# A nanobody at the surface of a TfoX/Sxy protein

The target is a TfoX/Sxy family protein from Eubacteriales.

Target sequence: MASSAEYVQFVCEQMRGAGEVTCRKMFGDYCLYCNGKVLGLVCDDVVYLKPTPTVQQRLPDAPRLPPYQGARPQVVLEELEDTDFLTQLIGDMWTELPFPKPKKAKRDAK

Starting nanobody, numbered sequentially like the target: QVQLQESGGGLVQAGGSLRLSCAVSGSISSFNFLDWYRQAPGKQRELVASLIDGEFTFYADSVKGRFTITRDNAKNTVYLQMNSLKPEDTAVYYCHAILLLGGPGAKPPEYWGQGTQVTVSS

A model of the two together, with the target as the first chain:
């Protein structure tokens, strides 16, 4: 049971330079998120990142595969040892992801 | 306060279809996880379907191919389309949502509806 959870914890630790990276378990798979934004998935111990412009530009040769049948292709991340690279990659991709907070109410008059 | 309210449950014959609705107060696109759970009598509540950022869907093996989770941002509603219903689908169905907030602890708020009964007769 634990090998996938152990791997996901390792993945989150390697990305920690970019922020608070955590996961949510979805049946046998995991969703990775950082500082309130979803980064991607871990399915069958493979890390899939959302294909933001930064991710595609910095991983141009990475496989683009659906994490499960019927999903849109995502970018496979194989490099998990170079934490400086991961910090920059995840940090920069984060700025390109939709912000998860509710749309701000009109409050500029306060 | 976020409120979730389910509707669309009822009695249906095996092989039939139902669509459950969950109205969400506030903006539904702000919730990173939108889920349906169910609980049959004497059983633990189980995840049935999950929709992540309006993009990724996950289903329990027992419902895959028969159930579809979707959302309508304009109506602030998440749906569960249930086709080819079986008596073992009989349960109370609960809408569930998680808002990911950036912050220490990673304990995002989660919200539950009150549930809607689905009964599938043979």
């Amino acid at each position: 049971m634990a090998s996938s959870a152990e791997y996901v914890q390792f993945v989150c630790e390697q990305m920690r330079g970019a922020g608070e990276v955590t996961c949510r378990k979805m049946f046998g798979d995991y969703c990775l998120y950082c500082n309130g934004k979803v980064l991607g998935l871990v399915c069958d111990d493979v890390v899939y990142l959302k294909p933001t412009p930064t991710v595609q530009q910095r991983l141009p040769d990475a496989p683009r595969l659906p994490p499960y049948q019927g999903a849109r292709p995502q970018v496979v991340l194989e490099e998990l040892e170079d934490t400086d690279f991961l910090t920059q990659l995840i940090g920069d991709m984060w700025t390109e992801l939709p912000f998860p907070k509710p749309k701000k109410a009109k409050r500029d008059a306060k | 306060q976020v409120q979730l309210q389910e509707s669309g449950g009822g009695l249906v014959q095996a092989g039939g279809s139902l669509r459950l609705s969950c109205a969400v107060s506030g903006s539904i696109s702000s919730f990173n996880f939108l889920d349906w759970y169910r609980q049959a009598p004497g059983k633990q509540r189980e995840l049935v379907a999950s929709l992540i950022d309006g993009e990724f869907t996950f289903y329990a093996d027992s419902v895959k191919g028969r159930f579809t989770i979707t959302r309508d941002n304009a109506k602030n509603t998440v749906y569960l389309q249930m086709n080819s219903l079986k008596p073992e689908d009989t349960a109370v169905y609960y809408c569930h949502a998680i808002l990911l907030l950036g912050g220490p602890g990673a304990k995002p708020p989660e919200y539950w509806g009150q549930g809607t009964q689905v009964t599938v007769s043979s």

Every structure here, and every gain or loss in binding, is a computational estimate rather than a measurement.

## The CDR loops

Is the binder weaker or stronger with Y59I and P108Y? Much weaker, by prediction. In the template, the best design so far, binder Tyr59 in CDR2 only grazes target Phe27, and Pro108 in CDR3 grazes target Tyr33. The candidate cannot be placed reliably on the target. Such light contacts do not explain the loss, though replacing a rigid proline could alter the loop's shape.

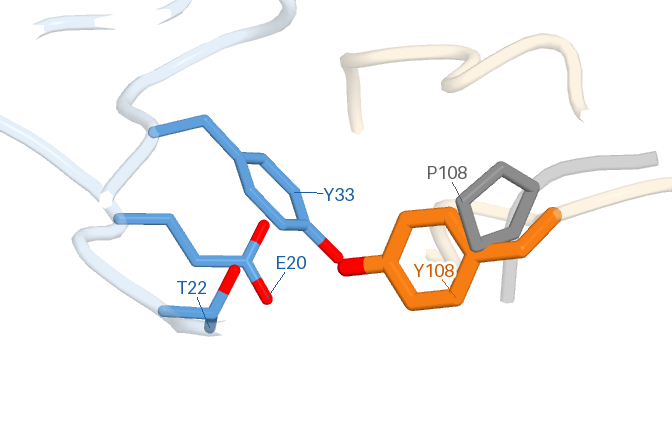
P108Y overlaid on the template's pose near target Glu20, Thr22 and Tyr33, with the old side chain gray, the new one orange and target residues blue. In every panel, a dashed line is a polar contact in that particular model; a bond that most other predictions lack is treated as absent in the text.

What would you expect from S30V and L100G? Expect far weaker binding. Binder Ser30 in CDR1 rests against target Lys101, while Leu100 in CDR3 covers target Tyr33 and Gly36. No dependable binding arrangement emerges after the edits. Glycine removes the hydrophobic side chain and loosens the backbone, a plausible cause, although valine may contribute.

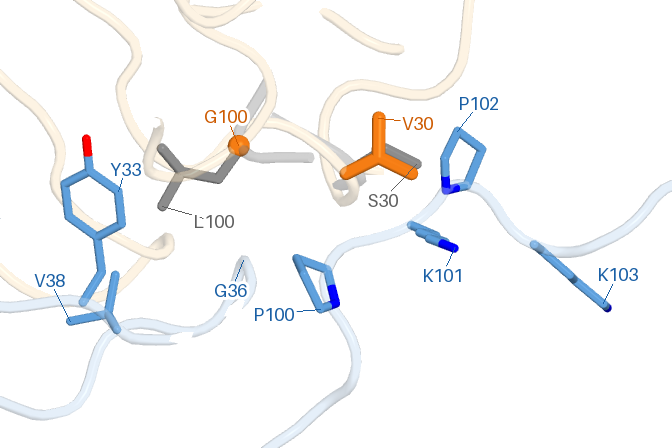
S30V and L100G overlaid on the template's pose, near target Tyr33, Gly36 and Lys101.

Briefly, what do N32R, F56D and L100F do to binding? They are predicted to impair it severely. Binder Asn32 in CDR1 lies against target Pro100, Phe56 in CDR2 against target Leu41 and Gln74, and Leu100 against Tyr33 and Gly36. The candidate's position is uncertain. Aspartate offers a charge where a ring met leucine, and the other edits add bulk, so any of them could be responsible.

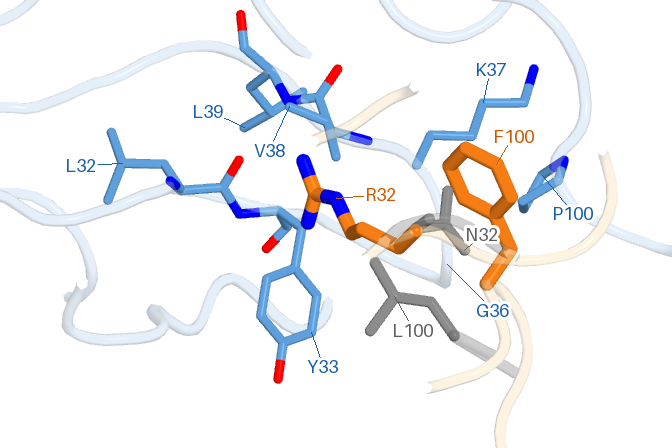
N32R and L100F overlaid on the template's pose, with target Tyr33, Gly36, Val38 and Pro100.

## The target's strands and neighboring loops

How does a candidate with D35Q and I52M compare with the template? It is predicted to fall far short. Binder Asp35 in CDR1 forms a salt bridge with target Arg24, and Ile52 in CDR2 sits against the strand residues Met26, Cys31 and Val38. The edited binder finds no convincing fit. Glutamine cannot supply the negative charge, and flexible methionine may fill the hydrophobic patch less snugly than branched isoleucine.

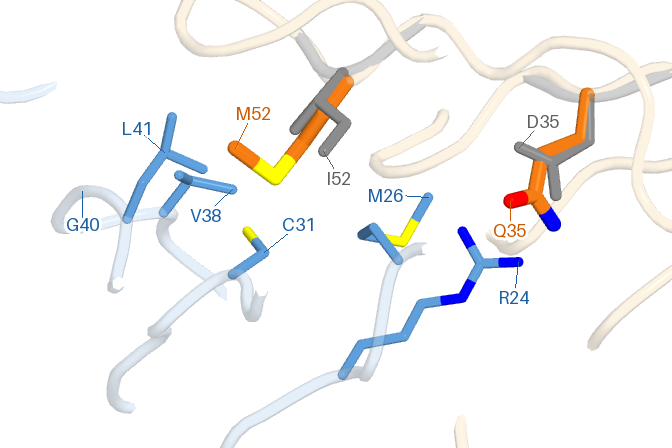
I52M and D35Q overlaid on the template's pose, among target Arg24, Met26, Cys31 and Val38.

What is the effect of F56E and F58N? Negative, and strongly so in the prediction. Binder Phe56 meets target Leu41 and Gln74, while its CDR2 neighbor Phe58 reaches across Met26, Phe27, Asp29, Leu41 and Tyr68. With both rings gone, the modelled complex becomes unreliable. Polar replacements probably make poor covers for this largely hydrophobic surface.

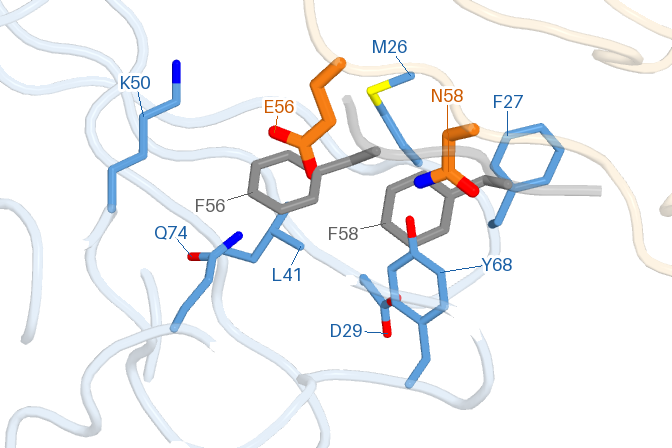
F58N and F56E, with target Met26, Phe27, Leu41, Tyr68 and Gln74.

Do E55R, G102A and G103D make the binder weaker or stronger? Far weaker, as computed. Binder Glu55 in CDR2 brushes target Lys50, Tyr68 and Gln74. In CDR3, Gly102 skims target Asn35 and Gly36, and Gly103 skims Glu20. No clear placement survives the edits. Like charges may repel, with Arg55 near Lys50 and Asp103 near Glu20, or the loop may need its glycines to turn.

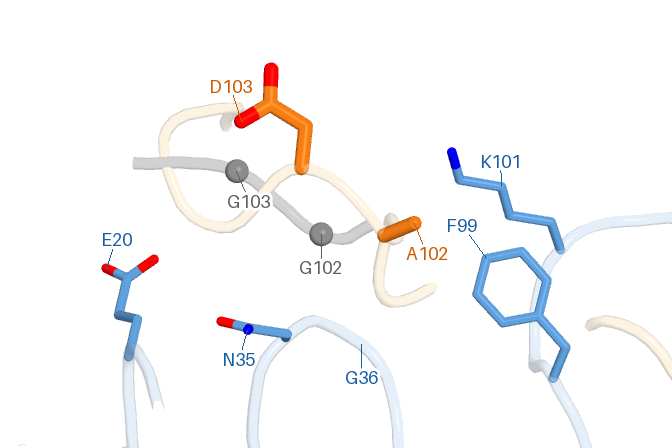
G102A and G103D overlaid on the template's pose, near target Glu20, Asn35 and Gly36.

What should we expect of S50R with G105N? Expect much weaker binding. Binder Ser50 in CDR2 lightly contacts target Arg24 and Met26. Arginine presses against Met26, but the binder shifts and its Asp35 loses the salt bridge to Arg24. In CDR3, Asn105 keeps the backbone hydrogen bond that glycine made to target Glu20. The likelier culprit is the long, positive side chain introduced beside Arg24.

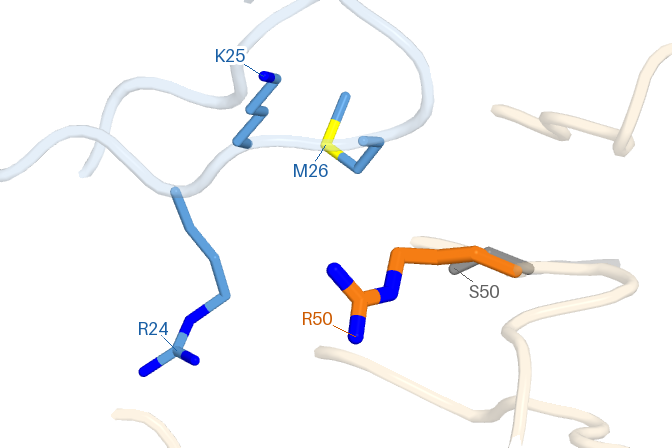
S50R beside target Arg24, Lys25 and Met26.

## CDR2 and its neighbors

In brief, what do F56W, T57P and A106G mean for binding? They are predicted to improve it. Binder Trp56 retains phenylalanine's contacts with target Leu41 and Gln74 and extends to Gly40 and Lys50. Pro57 preserves threonine's backbone hydrogen bond to target Tyr68. In CDR3, Gly106 gives up alanine's faint contact with Glu20, while binder Leu101 settles against target Phe99. The broader ring is an appealing explanation, but it is not tested alone. All three edits enter the template.

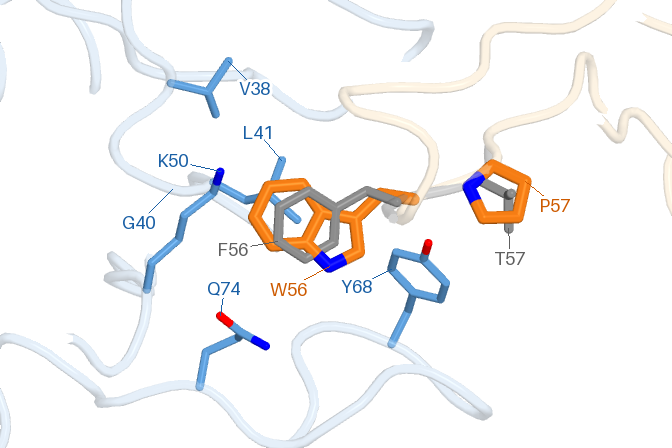
F56W and T57P, with target Gly40, Leu41, Lys50, Tyr68 and Gln74.

How do F31E, F33K and I98T fare against this template? Far worse, according to the prediction. Binder Phe31 in CDR1 has no consistent partner, but Phe33 lies against target Arg24 and Cys31, and Ile98 in CDR3 also flanks Arg24. The candidate has no trustworthy docking position. Arginine's flat end and hydrocarbon stem suit nonpolar neighbors, so lysine and threonine may remove useful shelter, with lysine adding repulsion.

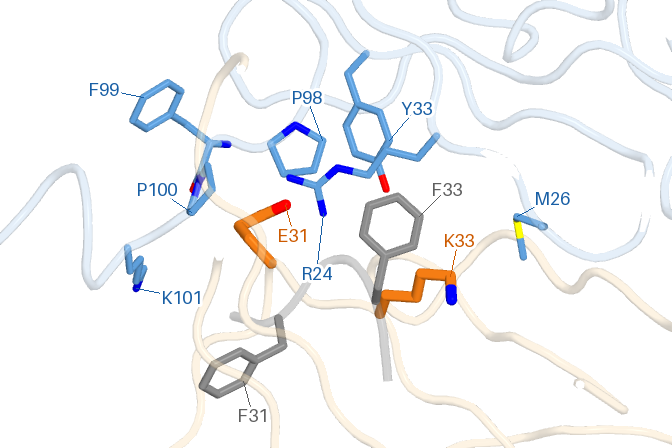
F33K and F31E, with target Arg24, Met26, Tyr33 and Pro100.

What is the effect of S29G, D53T and F58Y? Negative, by a wide predicted margin. Binder Ser29 in CDR1 just reaches target Pro100. Asp53 in CDR2 touches target Val38 and pairs with Lys50, and Phe58 occupies the patch around Met26 and Phe27. Where the candidate would sit is unclear. Threonine cannot form the salt bridge, and tyrosine's hydroxyl may be hard to accommodate, but their effects cannot be separated.

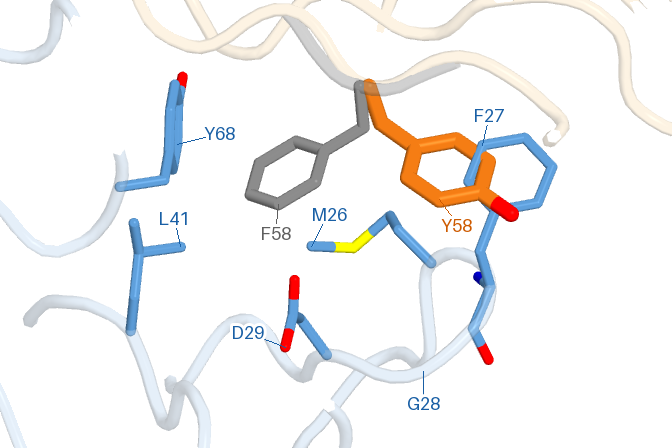
F58Y overlaid on the template's pose, among target Met26, Phe27, Asp29, Leu41 and Tyr68.

Weaker or stronger with S30T, F58W and Y59F? Predicted to be much weaker. Binder Trp58 holds target Met26 and Phe27 but loses phenylalanine's contacts with Asp29, Leu41 and Tyr68, and binder Ile52 parts from Cys31. Position 30, now only brushing the target's Pro100 loop, changes little, and Phe59 loses tyrosine's slight touch on Phe27. A larger ring covers less here, which suggests that shape matters more than size at position 58.

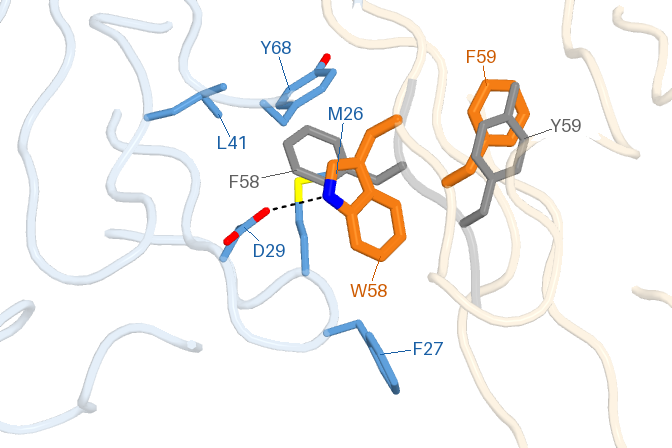
F58W and Y59F, with target Met26, Phe27, Asp29, Leu41 and Tyr68.

What would you anticipate from S29L and P57E? Expect stronger binding. Binder Leu29 grazes target Pro100 as serine did, and Glu57 makes the same backbone hydrogen bond to Tyr68 as proline. The contacts therefore leave the gain unexplained, although they show that this bond tolerates very different side chains. Both edits are carried forward.

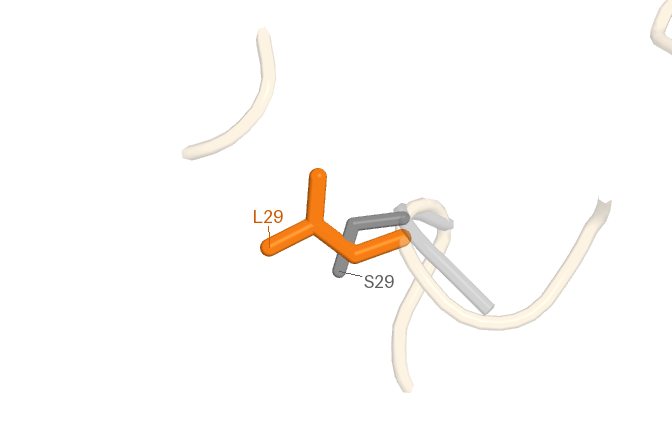
S29L, with no target residue close enough to be drawn.

## Around target Arg24 and Tyr68

Briefly, how do S50Y, E55S and E57Q affect binding? They impair it greatly, the prediction says. In the current template, binder Ser50 hydrogen-bonds to target Arg24 and Glu55 forms a salt bridge with Arg72. Tyr50 keeps that hydrogen bond and adds contact with Arg24, Met26 and Phe27. However, binder framework residue Tyr37 loses its own bond to Arg24, and Phe58 leaves Asp29. Ser55 forfeits the salt bridge and merely brushes Tyr68, while Gln57 retains the backbone bond. Tyrosine's new contacts may come at its neighbors' expense.

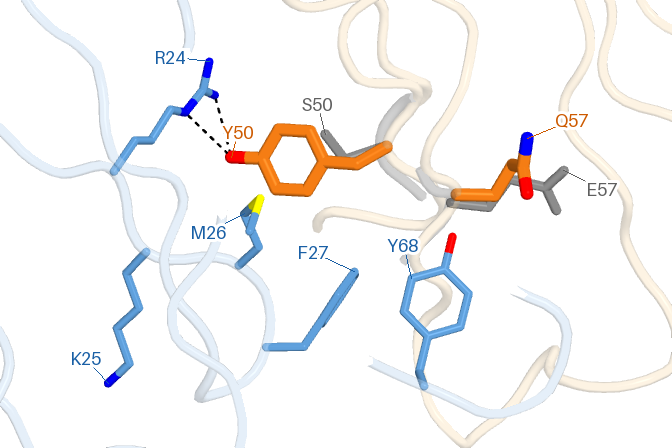
S50Y and E57Q, with target Arg24, Met26, Phe27 and Tyr68.

Where does a candidate with F33I, S50A and E57D stand against the template? Far below it in predicted binding. Binder Ile33 stays against target Arg24 but exchanges Cys31 for Met26, and Ile52 also loses Cys31. Ala50 lacks the hydroxyl that bonded to Arg24 and only skims Met26. Asp57 adds a hydrogen bond to Tyr68 alongside the backbone one, which apparently cannot offset the losses along the target's strands.

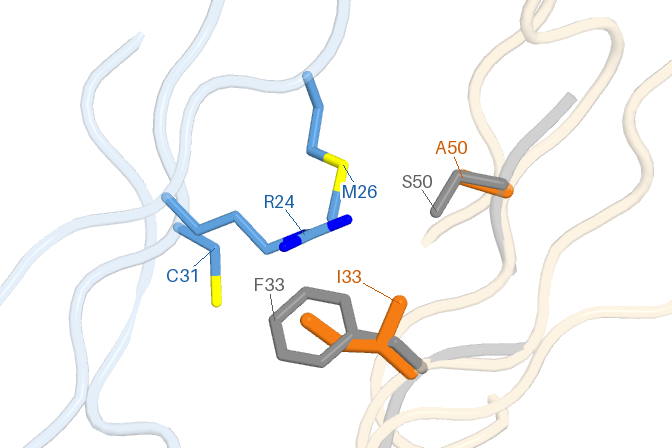
F33I and S50A beside target Arg24, Met26 and Cys31.

What verdict describes the effect of E55D and F58S? Negative, with a clear predicted drop. Binder Asp55 forms a salt bridge with target Lys50 in place of glutamate's bridge to Arg72. Ser58 keeps only Phe27 from the ring's broad footprint. Binder Phe33 gains target Met26, but Ser50 loses its bond to Arg24 and Ile52 loses Cys31. Removing the ring probably unsettles the surrounding fit, though the shorter acid may share the blame.

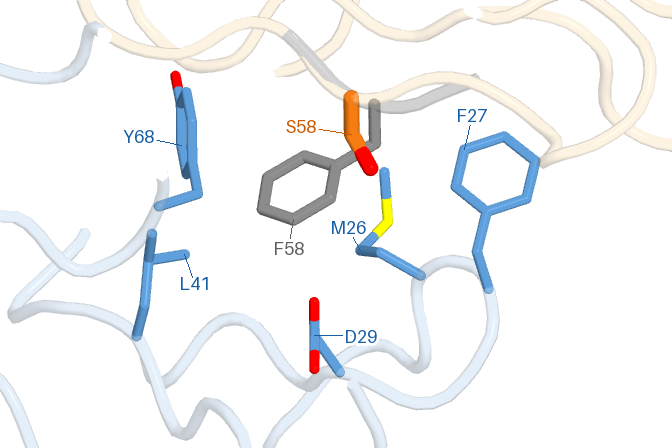
F58S, with target Met26, Phe27, Asp29, Leu41 and Tyr68.

## CDR3 and the target's lysines

Is the binder weaker or stronger with D53S and L100P? Much weaker, in the computed comparison. Binder Asp53 supplies the contact with target Val38 and the salt bridge to Lys50, while Leu100 lies over Tyr33 and Gly36. The candidate settles into no credible arrangement. Serine removes the charge, and proline both shortens the side chain's reach and constrains CDR3, so either could be costly.

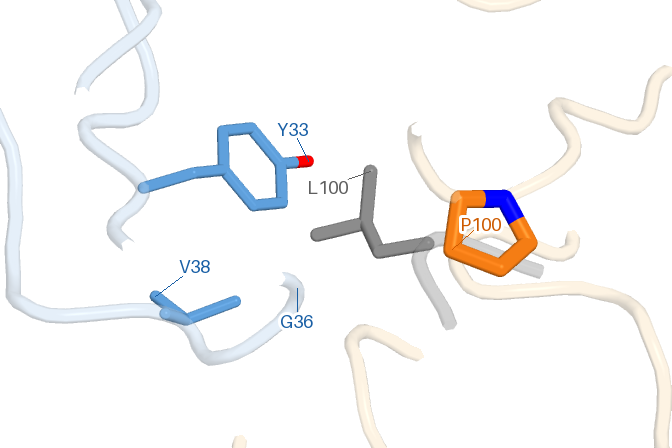
L100P near target Tyr33, Gly36 and Val38.

What would you expect from L99D, L101A and P109A, all in CDR3? Expect stronger binding. Binder positions 99 and 109 make no lasting target contact before or after. Ala101 gives up leucine's contact with target Phe99 and just grazes Gly36. Elsewhere, binder Lys107 gains a salt bridge with target Glu20, and Glu57 comes against target Lys110. The benefit may be indirect, through a change in how the loop sits, and no single edit can be credited. All three are kept.

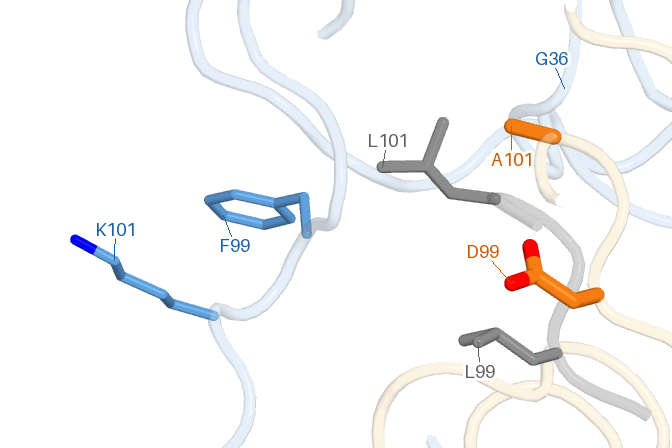
L101A and L99D, near target Gly36, Phe99 and Lys101.

## What this target wants from a binder

That last candidate is the best overall, with a confidently modelled interface and predicted binding far better than the start. It carries S29L, F56W, T57E (by way of proline), L99D, L101A, A106G and P109A.

Final sequence: QVQLQESGGGLVQAGGSLRLSCAVSGSILSFNFLDWYRQAPGKQRELVASLIDGEWEFYADSVKGRFTITRDNAKNTVYLQMNSLKPEDTAVYYCHAIDLAGGPGGKPAEYWGQGTQVTVSS

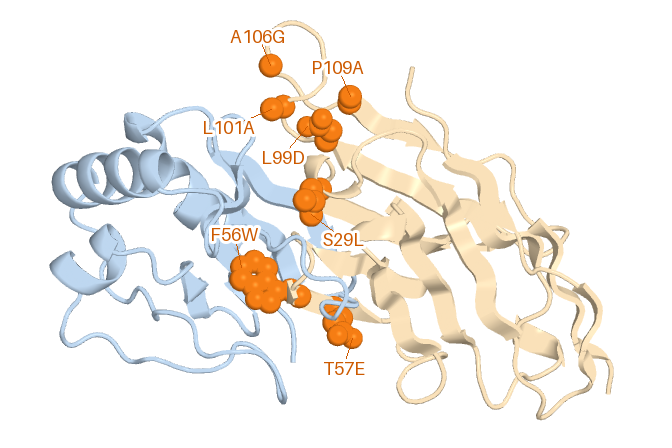
The whole final complex, with the target pale blue, the binder pale orange and side chains that differ from the start as orange spheres.

The predictions favor a hydrophobic center built on the binder's CDR2. Ile52 covers target Met26, Cys31 and Val38, Trp56 spreads over Gly40, Leu41 and their neighbors, and Phe58 spans Met26, Phe27, Leu41 and Tyr68. Framework Leu47 and Ala60 also meet target Phe27, and binder Leu100 covers Tyr33 and Gly36.

Around target Arg24, they favor an acid at binder position 35, hydroxyls from Tyr37 and the small Ser50, and nonpolar cover from Phe33 and Ile98. At the rim they favor complementary charges: binder Asp53 with target Lys50, Glu55 with Arg72, Glu57 with Lys110, and Lys107 with Glu20. Position 57 keeps its backbone bond to Tyr68 through varied side chains.

Since every candidate combines edits, the warnings are inferences. The predictions argue against acids at binder position 56, replacing Phe58 or Leu100, bulk at position 50, positive charge beside target Arg24, and removing the acids at 35, 53 or 55.